# Designing a minibinder against Bacteroidales dihydrofolate reductase

Target, dihydrofolate reductase from Bacteroidales: MTKISMIVAIDENNAIGKDNQMLCHLPNDLKYFKTTTLGHTVIMGRKTYESLPNGALPNRRNIVLSRKEGLKLDKCEVFSTLAEVKKAIEGEDKVFIMGGATLYNDCLDSSDELYITYIYHAFEEADTFFPKIDTNVWKEISRTENKADEKNQYDHSFVVYQKQ

Starting minibinder: MTPEERAAEVDRLYDEAILEAVKYERDFEARLEASGLGEEDIRKGRREMQKFMITVSHAFLLDIVDELEAFIKELRAKLAQ

This is the structural model for those sequences.
């Protein structure tokens, strides 16, 4: 059975974005994202796809959810429903939902793992948030602490939760 | 070049690009603080720099050596101004 994982970076208030963009640049998180998702299927909403500077992510199967009829995106598979996506990923070991907020909210209850990057800062004027993580449902199974440095402005942690 | 050698080269170039971008960001911020511009123009400049740094960060998601090399060259040219 295909494992459904979510991957996201959130600030101290569970914020994930402002004006369809990430809250900050955090190079360690993007390296972590790349190494974690490489070779796997990534699933995203249309607005998240549009935030990517160069379209489909290389060396990964790219699935975009959009209700826009007839939408074709180079090097992507476009589906209009989660049911279509679920059929398309049959037989895969693991897939990653990479946003945006609507997809995170719609899929949280059906997901098996959460890959959360905690950014230890509260960004002003965020408009997009990840759902609260209920620790009665989600068990922390690993955690990596990272200090801010020359390249990474904020302290941050990579945390993996597994549904109990 | 093997796929493994290409992956290592991409990773190395990304680290290099981020370091150059951080230098550029710091230089730009220092120039804004010294500029004598009003608060609105400073705020606009910071927003433009934030968008640029987010774009730089997404460049790592590219697995293309030539594009990363061109980007590093552009950043270095800007720093040399």
């Amino acid at each position: 059975m295909t494992k459904i994982s979510m991957i996201v970076a959130i600030d101290e208030n569970n914020a994930i974005g402002k004006d369809n963009q990430m809250l900050c640049h955090l190079p360690n998180d993007l390296k972590y994202f790349k190494t974690t998702t490489l070779g796997h299927t990534v699933i995203m909403g249309r607005k998240t796809y549009e935030s990517l500077p160069n379209g489909a992510l290389p060396n990964r199967r790219n699935i975009v959810l959009s209700r826009k009829e007839g939408l074709k995106l180079d090097k992507c598979e476009v589906f209009s429903t989660l049911a279509e996506v679920k059929k398309a990923i049959e037989g895969e070991d693991k897939v990653f939902i990479m946003g945006g907020a609507t997809l995170y909210n719609d899929c949280l209850d059906s997901s098996d793992e959460l890959y959360i990057t905690y950014i230890y800062h509260a960004f002003e004027e965020a408009d997009t948030f990840f759902p609260k993580i209920d620790t009665n449902v989600w068990k922390e199974i690993s955690r990596t602490e990272n200090k801010a440095d020359e390249k990474n402005q904020y302290d941050h942690s990579f945390v993996v939760y597994q549904k109990q | 070049m093997t796929p493994e050698e290409r992956a290592a080269e991409v990773d190395r170039l990304y680290d290099e690009a981020i370091l150059e971008a951080v230098k550029y960001e710091r230089d730009f911020e220092a120039r804004l603080e010294a500029s004598g511009l009003g608060e609105e123009d400073i705020r606009k400049g910071r927003r433009e720099m934030q968008k640029f740094m987010i774009t730089v960060s997404h460049a790592f998601l590219l697995d293309i050596v030539d594009e990363l090399e061109a980007f590093i060259k552009e950043l270095r040219a800007k720093l040399a101004q």

All structures and outcomes here are computed predictions, and none has been tested by experiment.

## Helix 2 and the adjoining loop

In round 1, H58M left the binder with stronger predicted binding. On helix 2, His58 had rested against target Met22 and Pro53, whereas Met58 lay against Leu52 and Pro53. A flexible, nonpolar side chain probably suited this greasy loop better than a polar ring. H58M entered the parent sequence, the best design so far and the basis for further edits.

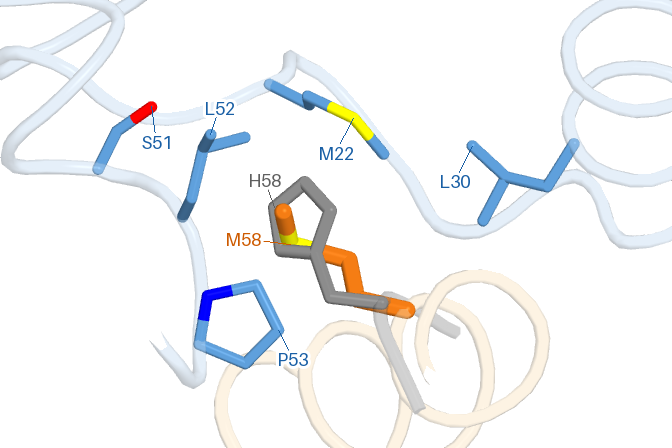
H58M beside target Met22, Leu52 and Pro53, with the old side chain gray, the new one orange and target residues blue. These views use one predicted model apiece and draw its polar contacts as dashes; the text goes by what most predictions agree on, which may be fewer bonds.

In round 2, the effect of L61Y on predicted binding was neutral. Leu61 had touched target Phe33 and Leu57. The pose shifted, Tyr61 met Pro27, Leu30 and Lys31, and binder Leu62 took over the vacated contacts. Binder Tyr14 and Ile18 lost target Pro27, so gains and losses may have cancelled. The edit was not kept.

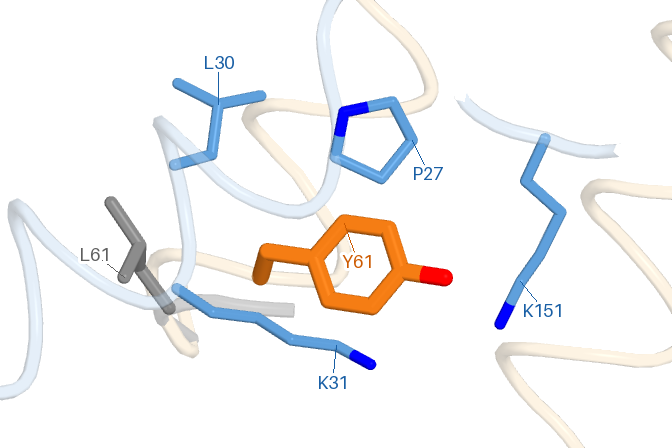
L61Y near target Pro27, Leu30 and Lys31, with the old binder laid onto the new pose.

Round 3 tested Q50E/D63G, and the predicted outcome was, in a word, neutral. Gln50 had hydrogen-bonded to the backbone of target Leu23, which Glu50 only grazed. Gly63 gave up the aspartate's salt bridge to target Lys34 and hydrogen bond to Asn59, but binder Asp11 paired with Lys34, perhaps compensating. The parent sequence stood.

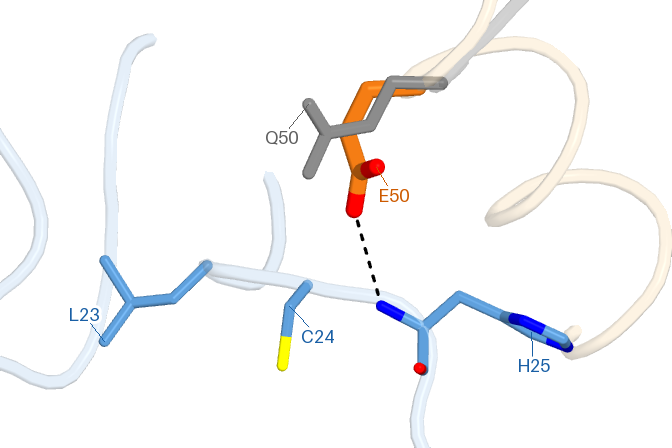
Q50E beside target Leu23, Cys24 and His25.

## Helix 1 and the neighbouring face of helix 2

In round 4, the L19F variant's predicted engagement with the target faded. Leu19, on helix 1, had nestled against target Glu150 and Lys151, while Phe19 merely brushed Lys151. Binder Ile54 also lost target Cys24. The rigid ring probably fitted this loop less well, and it was dropped.

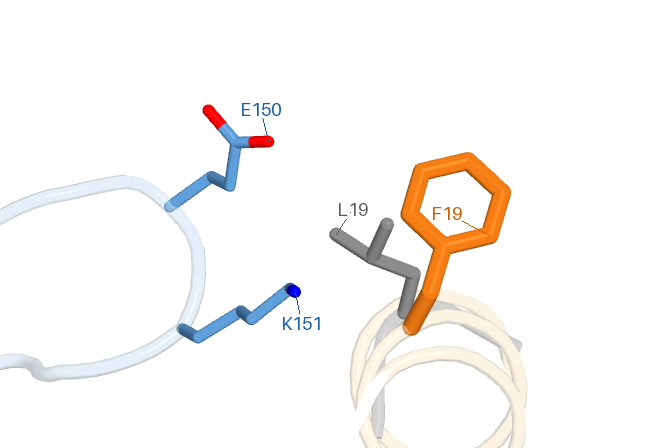
L19F beside target Glu150 and Lys151.

In round 5, L19Q/M53Y/I54W left a far weaker binder in the prediction, with no reliable placement on the target. Leu19 had touched target Glu150 and Lys151, Met53 had touched His25, and Ile54 had covered Met22, Cys24 and His25. Two bulky aromatics may have crowded helix 2 against this surface, but no single edit could be blamed. All were discarded.

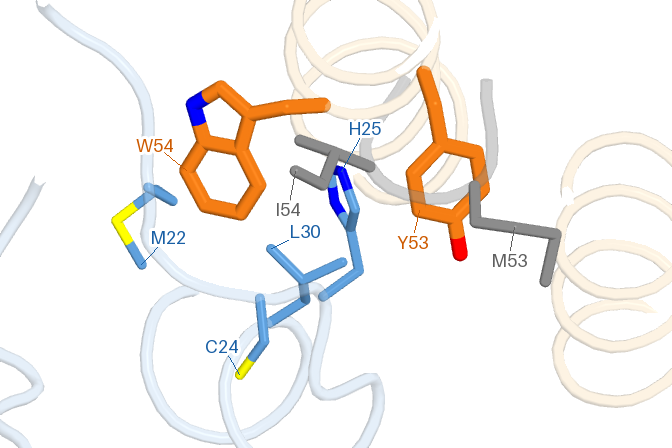
I54W and M53Y near target Met22, Cys24 and His25.

In round 6, the effect of I18F/L61Y on modelled binding was positive. Phe18 kept the isoleucine's contacts with target Pro27 and Lys151 and added His25. Tyr61 again shifted the pose to reach Pro27, Leu30 and Lys31, while binder Leu62 gained Leu30 and Phe33. Since L61Y alone had been neutral, the broader ring at position 18 probably made the difference, by itself or in concert with the tyrosine. Both edits joined the parent sequence.

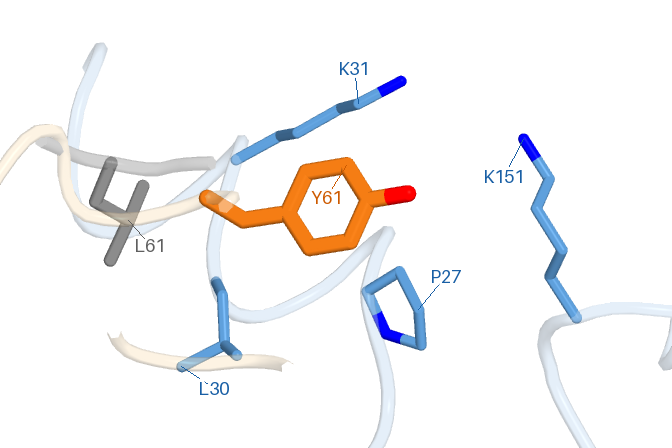
L61Y near target Pro27, Leu30 and Lys31, with the earlier binder superposed on the new pose.

Round 7 brought E25M/I54L, and the predicted verdict was much worse, with no trustworthy pose. Binder Glu25 had only skimmed target His25, whereas Ile54 had sat against Met22, Cys24 and His25. Isoleucine's branching close to the backbone may have mattered there, although the methionine could also have been responsible. Neither edit was retained.

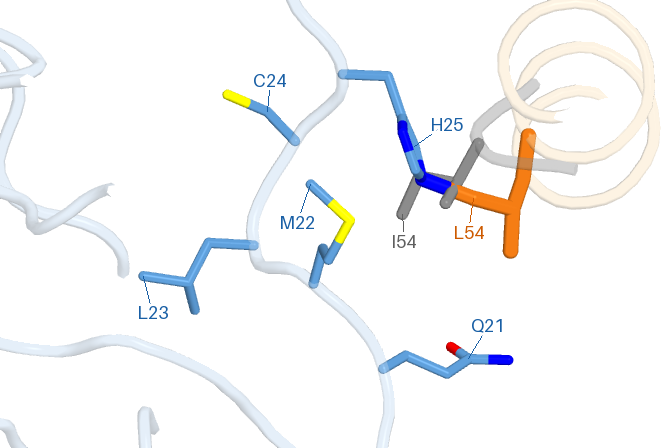
I54L beside target Met22, Cys24 and His25.

## Along helix 2 and into the loop

In round 8, the L62E/I64V variant's computed engagement fell sharply, and it could not be placed with confidence. Leu62 had lain among target Leu30, Phe33 and Leu57, and the loop residue Ile64 against Pro53, Asn54 and Leu57. Burying a carboxylate in a hydrophobic patch is costly, which made Glu62 the likelier, though unproven, cause. The pair was rejected.

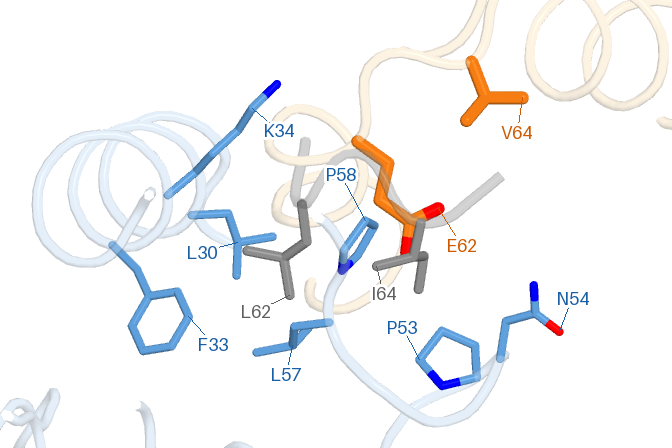
L62E and I64V near target Leu30, Phe33, Pro53 and Leu57, with the variant laid onto the earlier pose.

In round 9, R47H/M58H/Y61F left the binder predicted to be far weaker, without a dependable pose. Arg47 had formed a salt bridge with target Asp19 and a hydrogen bond to the Lys18 backbone, both harder for a short, mostly neutral histidine. M58H undid the first round's gain, and Y61F removed the hydroxyl from the ring beside target Pro27, Leu30 and Lys31. Their effects could not be separated, and none was kept.

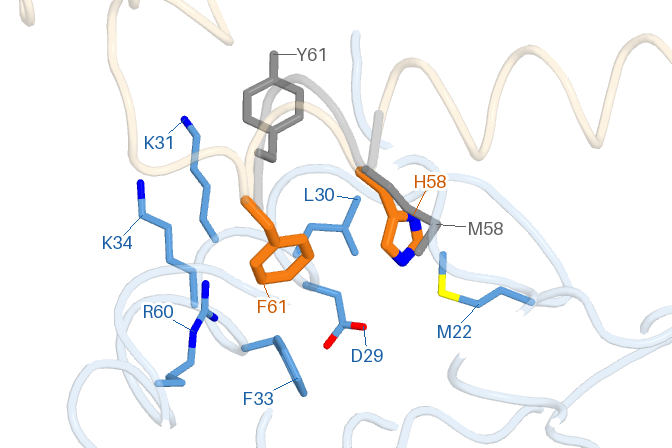
Y61F and M58H near target Met22, Leu30 and Lys31, with the variant superposed on the earlier pose.

## Polar and charged positions

Round 10 retried Q50E/D63G, and the effect on predicted binding was positive. Glu50 traded the glutamine's bond to target Leu23 for contact with Cys24 and hydrogen bonds to both the backbone and side chain of His25. Gly63 again surrendered the salt bridge to Lys34. Elsewhere, binder Arg47 reached the backbone of target Met22 and Leu23, and binder Arg26 paired with Glu150.

The same pair had been neutral in round 3, so the pose adopted in round 6 may have brought His25 within the glutamate's reach. Both edits were carried forward.

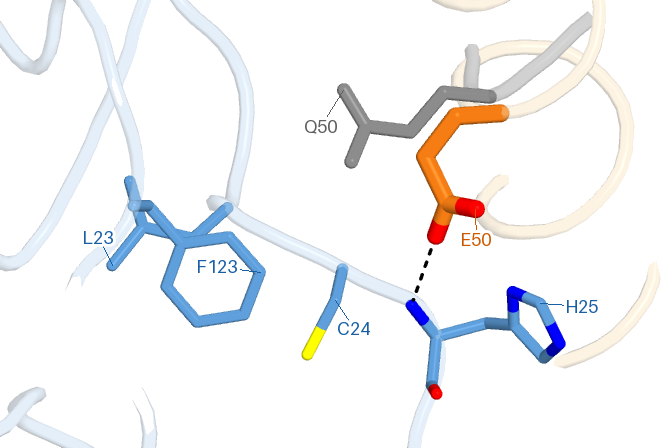
Q50E with target Leu23, Cys24 and His25.

Round 11 tested D15E/K51M, and the predicted result was decidedly worse. Asp15 had formed a salt bridge with target Lys31, but the longer Glu15 paired with Lys151 instead. Met51 touched target Gln21 and, being uncharged, could not keep the lysine's salt bridge to Asp19. Binder Arg47 also lost target Lys18, and Arg26 lost Glu150. Disrupted charge pairing plausibly explained the drop, and the parent sequence was unchanged.

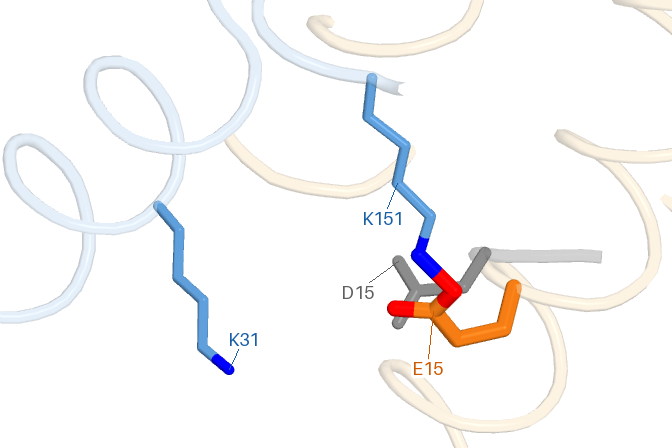
D15E with target Lys31 and Lys151.

## The middle and end of helix 2

In round 12, the I54S/Y61D variant's predicted engagement weakened greatly, and no credible pose emerged. Ile54 had spanned target Gln21, Met22, Cys24 and His25, while Tyr61 had covered Pro27, Leu30 and Lys31. Small polar side chains presumably could not replace that nonpolar surface. Both edits were abandoned.

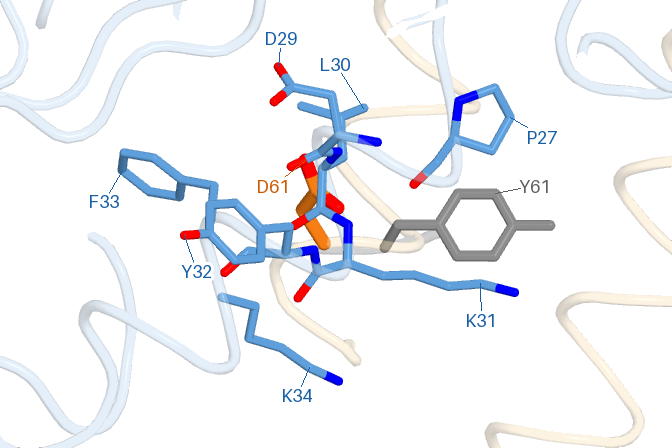
Y61D near target Pro27, Leu30 and Lys31, with the variant placed on the earlier pose.

In round 13, A59S/I64S/E67Q left the binder with far stronger predicted binding. Ala59 had hardly reached target Pro53, whereas Ser59 hydrogen-bonded to Asn54. Ser64 relinquished the isoleucine's contacts with Pro53, Asn54 and Leu57 and only grazed Pro58. Position 67 made no lasting contact before or after.

Meanwhile, binder Thr55 met target Pro53, and Phe71 on helix 3 met Asn54. Less bulk at position 64 may have let this target loop settle against new partners, although no edit was isolated. All three entered the parent sequence.

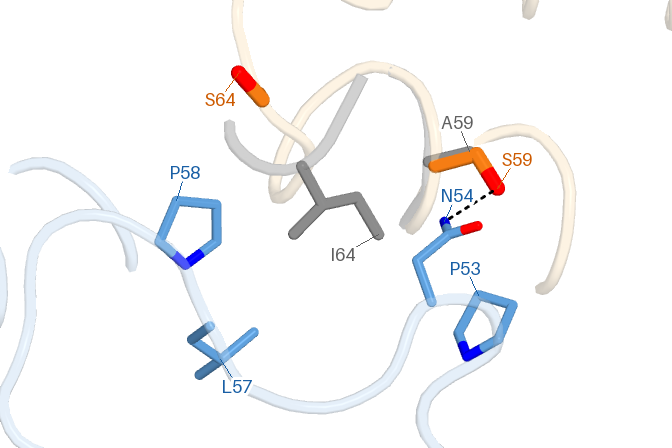
I64S and A59S beside target Pro53, Asn54, Leu57 and Pro58.

In round 14, the effect of M53I/Y61W on computed binding was strongly negative. Ile53 still touched target His25, and Trp61 kept Leu30 and Lys31 but lost Pro27. Binder Leu19 also lost Glu150 and Lys151, and Glu50 lost Cys24. The larger indole or the branched isoleucine may have nudged the helices out of place. Neither was kept.

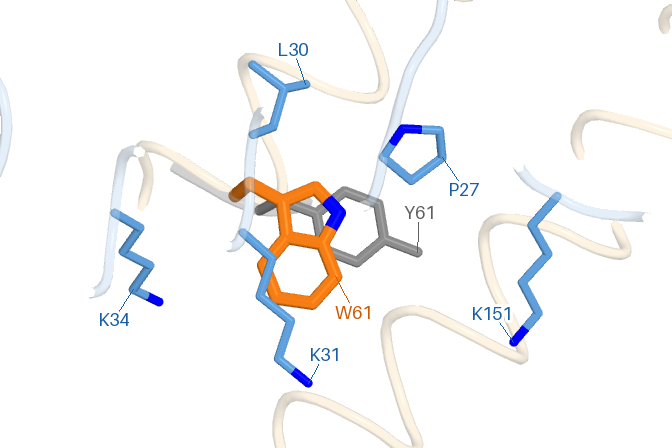
Y61W near target Pro27, Leu30 and Lys31.

## The target's Glu150 and His25 loops

Round 15 tested L19M, and the prediction was, in a word, neutral. Met19 lay against target Glu150 and Lys151 just as leucine had. Unlike the phenylalanine of round 4, a flexible aliphatic chain seemed able to follow this surface. With no clear gain, Leu19 stayed.

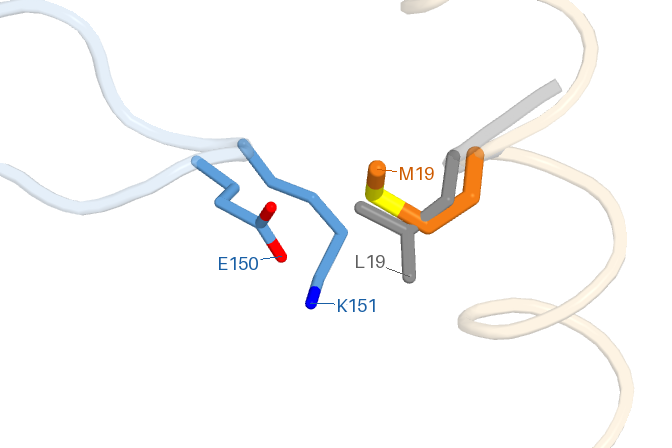
L19M beside target Glu150 and Lys151.

In round 16, the V22A/E50T variant's modelled engagement faded. Ala22 lost the valine's faint contact with target Glu150 and Lys151. Thr50, probably too short, lost the glutamate's hydrogen bonds to His25. Binder Tyr14 bonded to His25 and Asp11 replaced Asp15 at target Lys31, but these rearrangements apparently did not compensate. The edits were set aside.

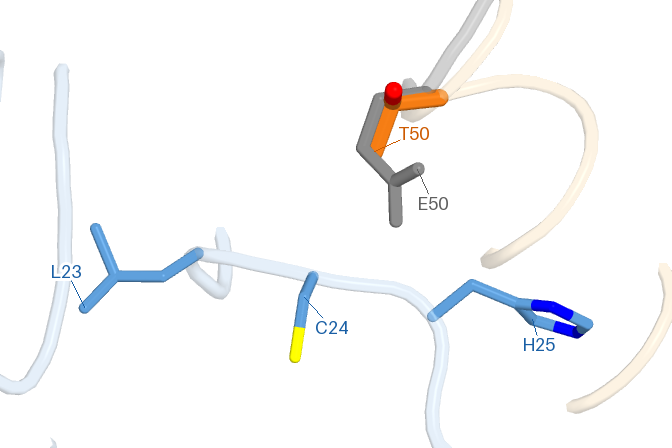
E50T beside target Leu23, Cys24 and His25.

## What the target wants from a binder

The best design came from round 13 and carried I18F/Q50E/H58M/A59S/L61Y/D63G/I64S/E67Q. It was predicted to bind far better than the starting design, with a confidently modelled interface.

Final minibinder: MTPEERAAEVDRLYDEAFLEAVKYERDFEARLEASGLGEEDIRKGRREMEKFMITVSMSFYLGSVDQLEAFIKELRAKLAQ

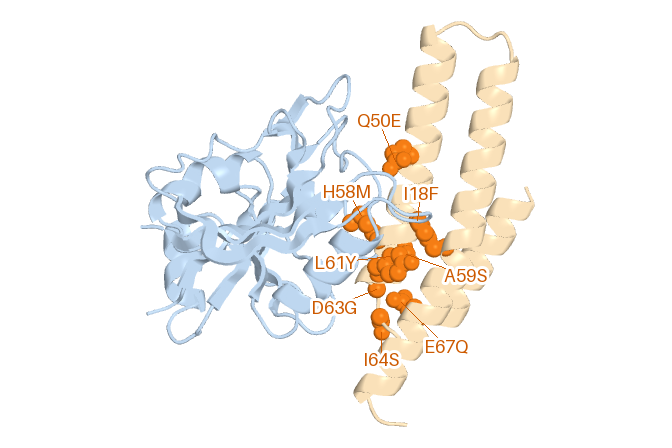
The final complex, with the target pale blue, the binder pale orange and side chains that differ from the start as orange spheres.

The predictions favored a nonpolar face on helix 2: Ile54 against target Met22, Cys24 and His25, Met58 against Leu52 and Pro53, Tyr61 over Pro27, Leu30 and Lys31, and Leu62 among Leu30, Phe33 and Leu57. On helix 1, they favored an aromatic ring at position 18, alongside Tyr61, and leucine or methionine at 19.

Around this core, the favored design placed Asp15 by target Lys31, Arg47 and Lys51 by Asp19, Glu50 by His25 and Ser59 by Asn54, with small residues at loop positions 63 and 64.

The predictions argued against phenylalanine at binder position 19 and histidine at 58. Less certainly, because these edits came in groups, they discouraged replacing Ile54, putting acids at 61 or 62, enlarging 61 to tryptophan, shortening Glu50 and disturbing the charge pairs at 15, 47 and 51.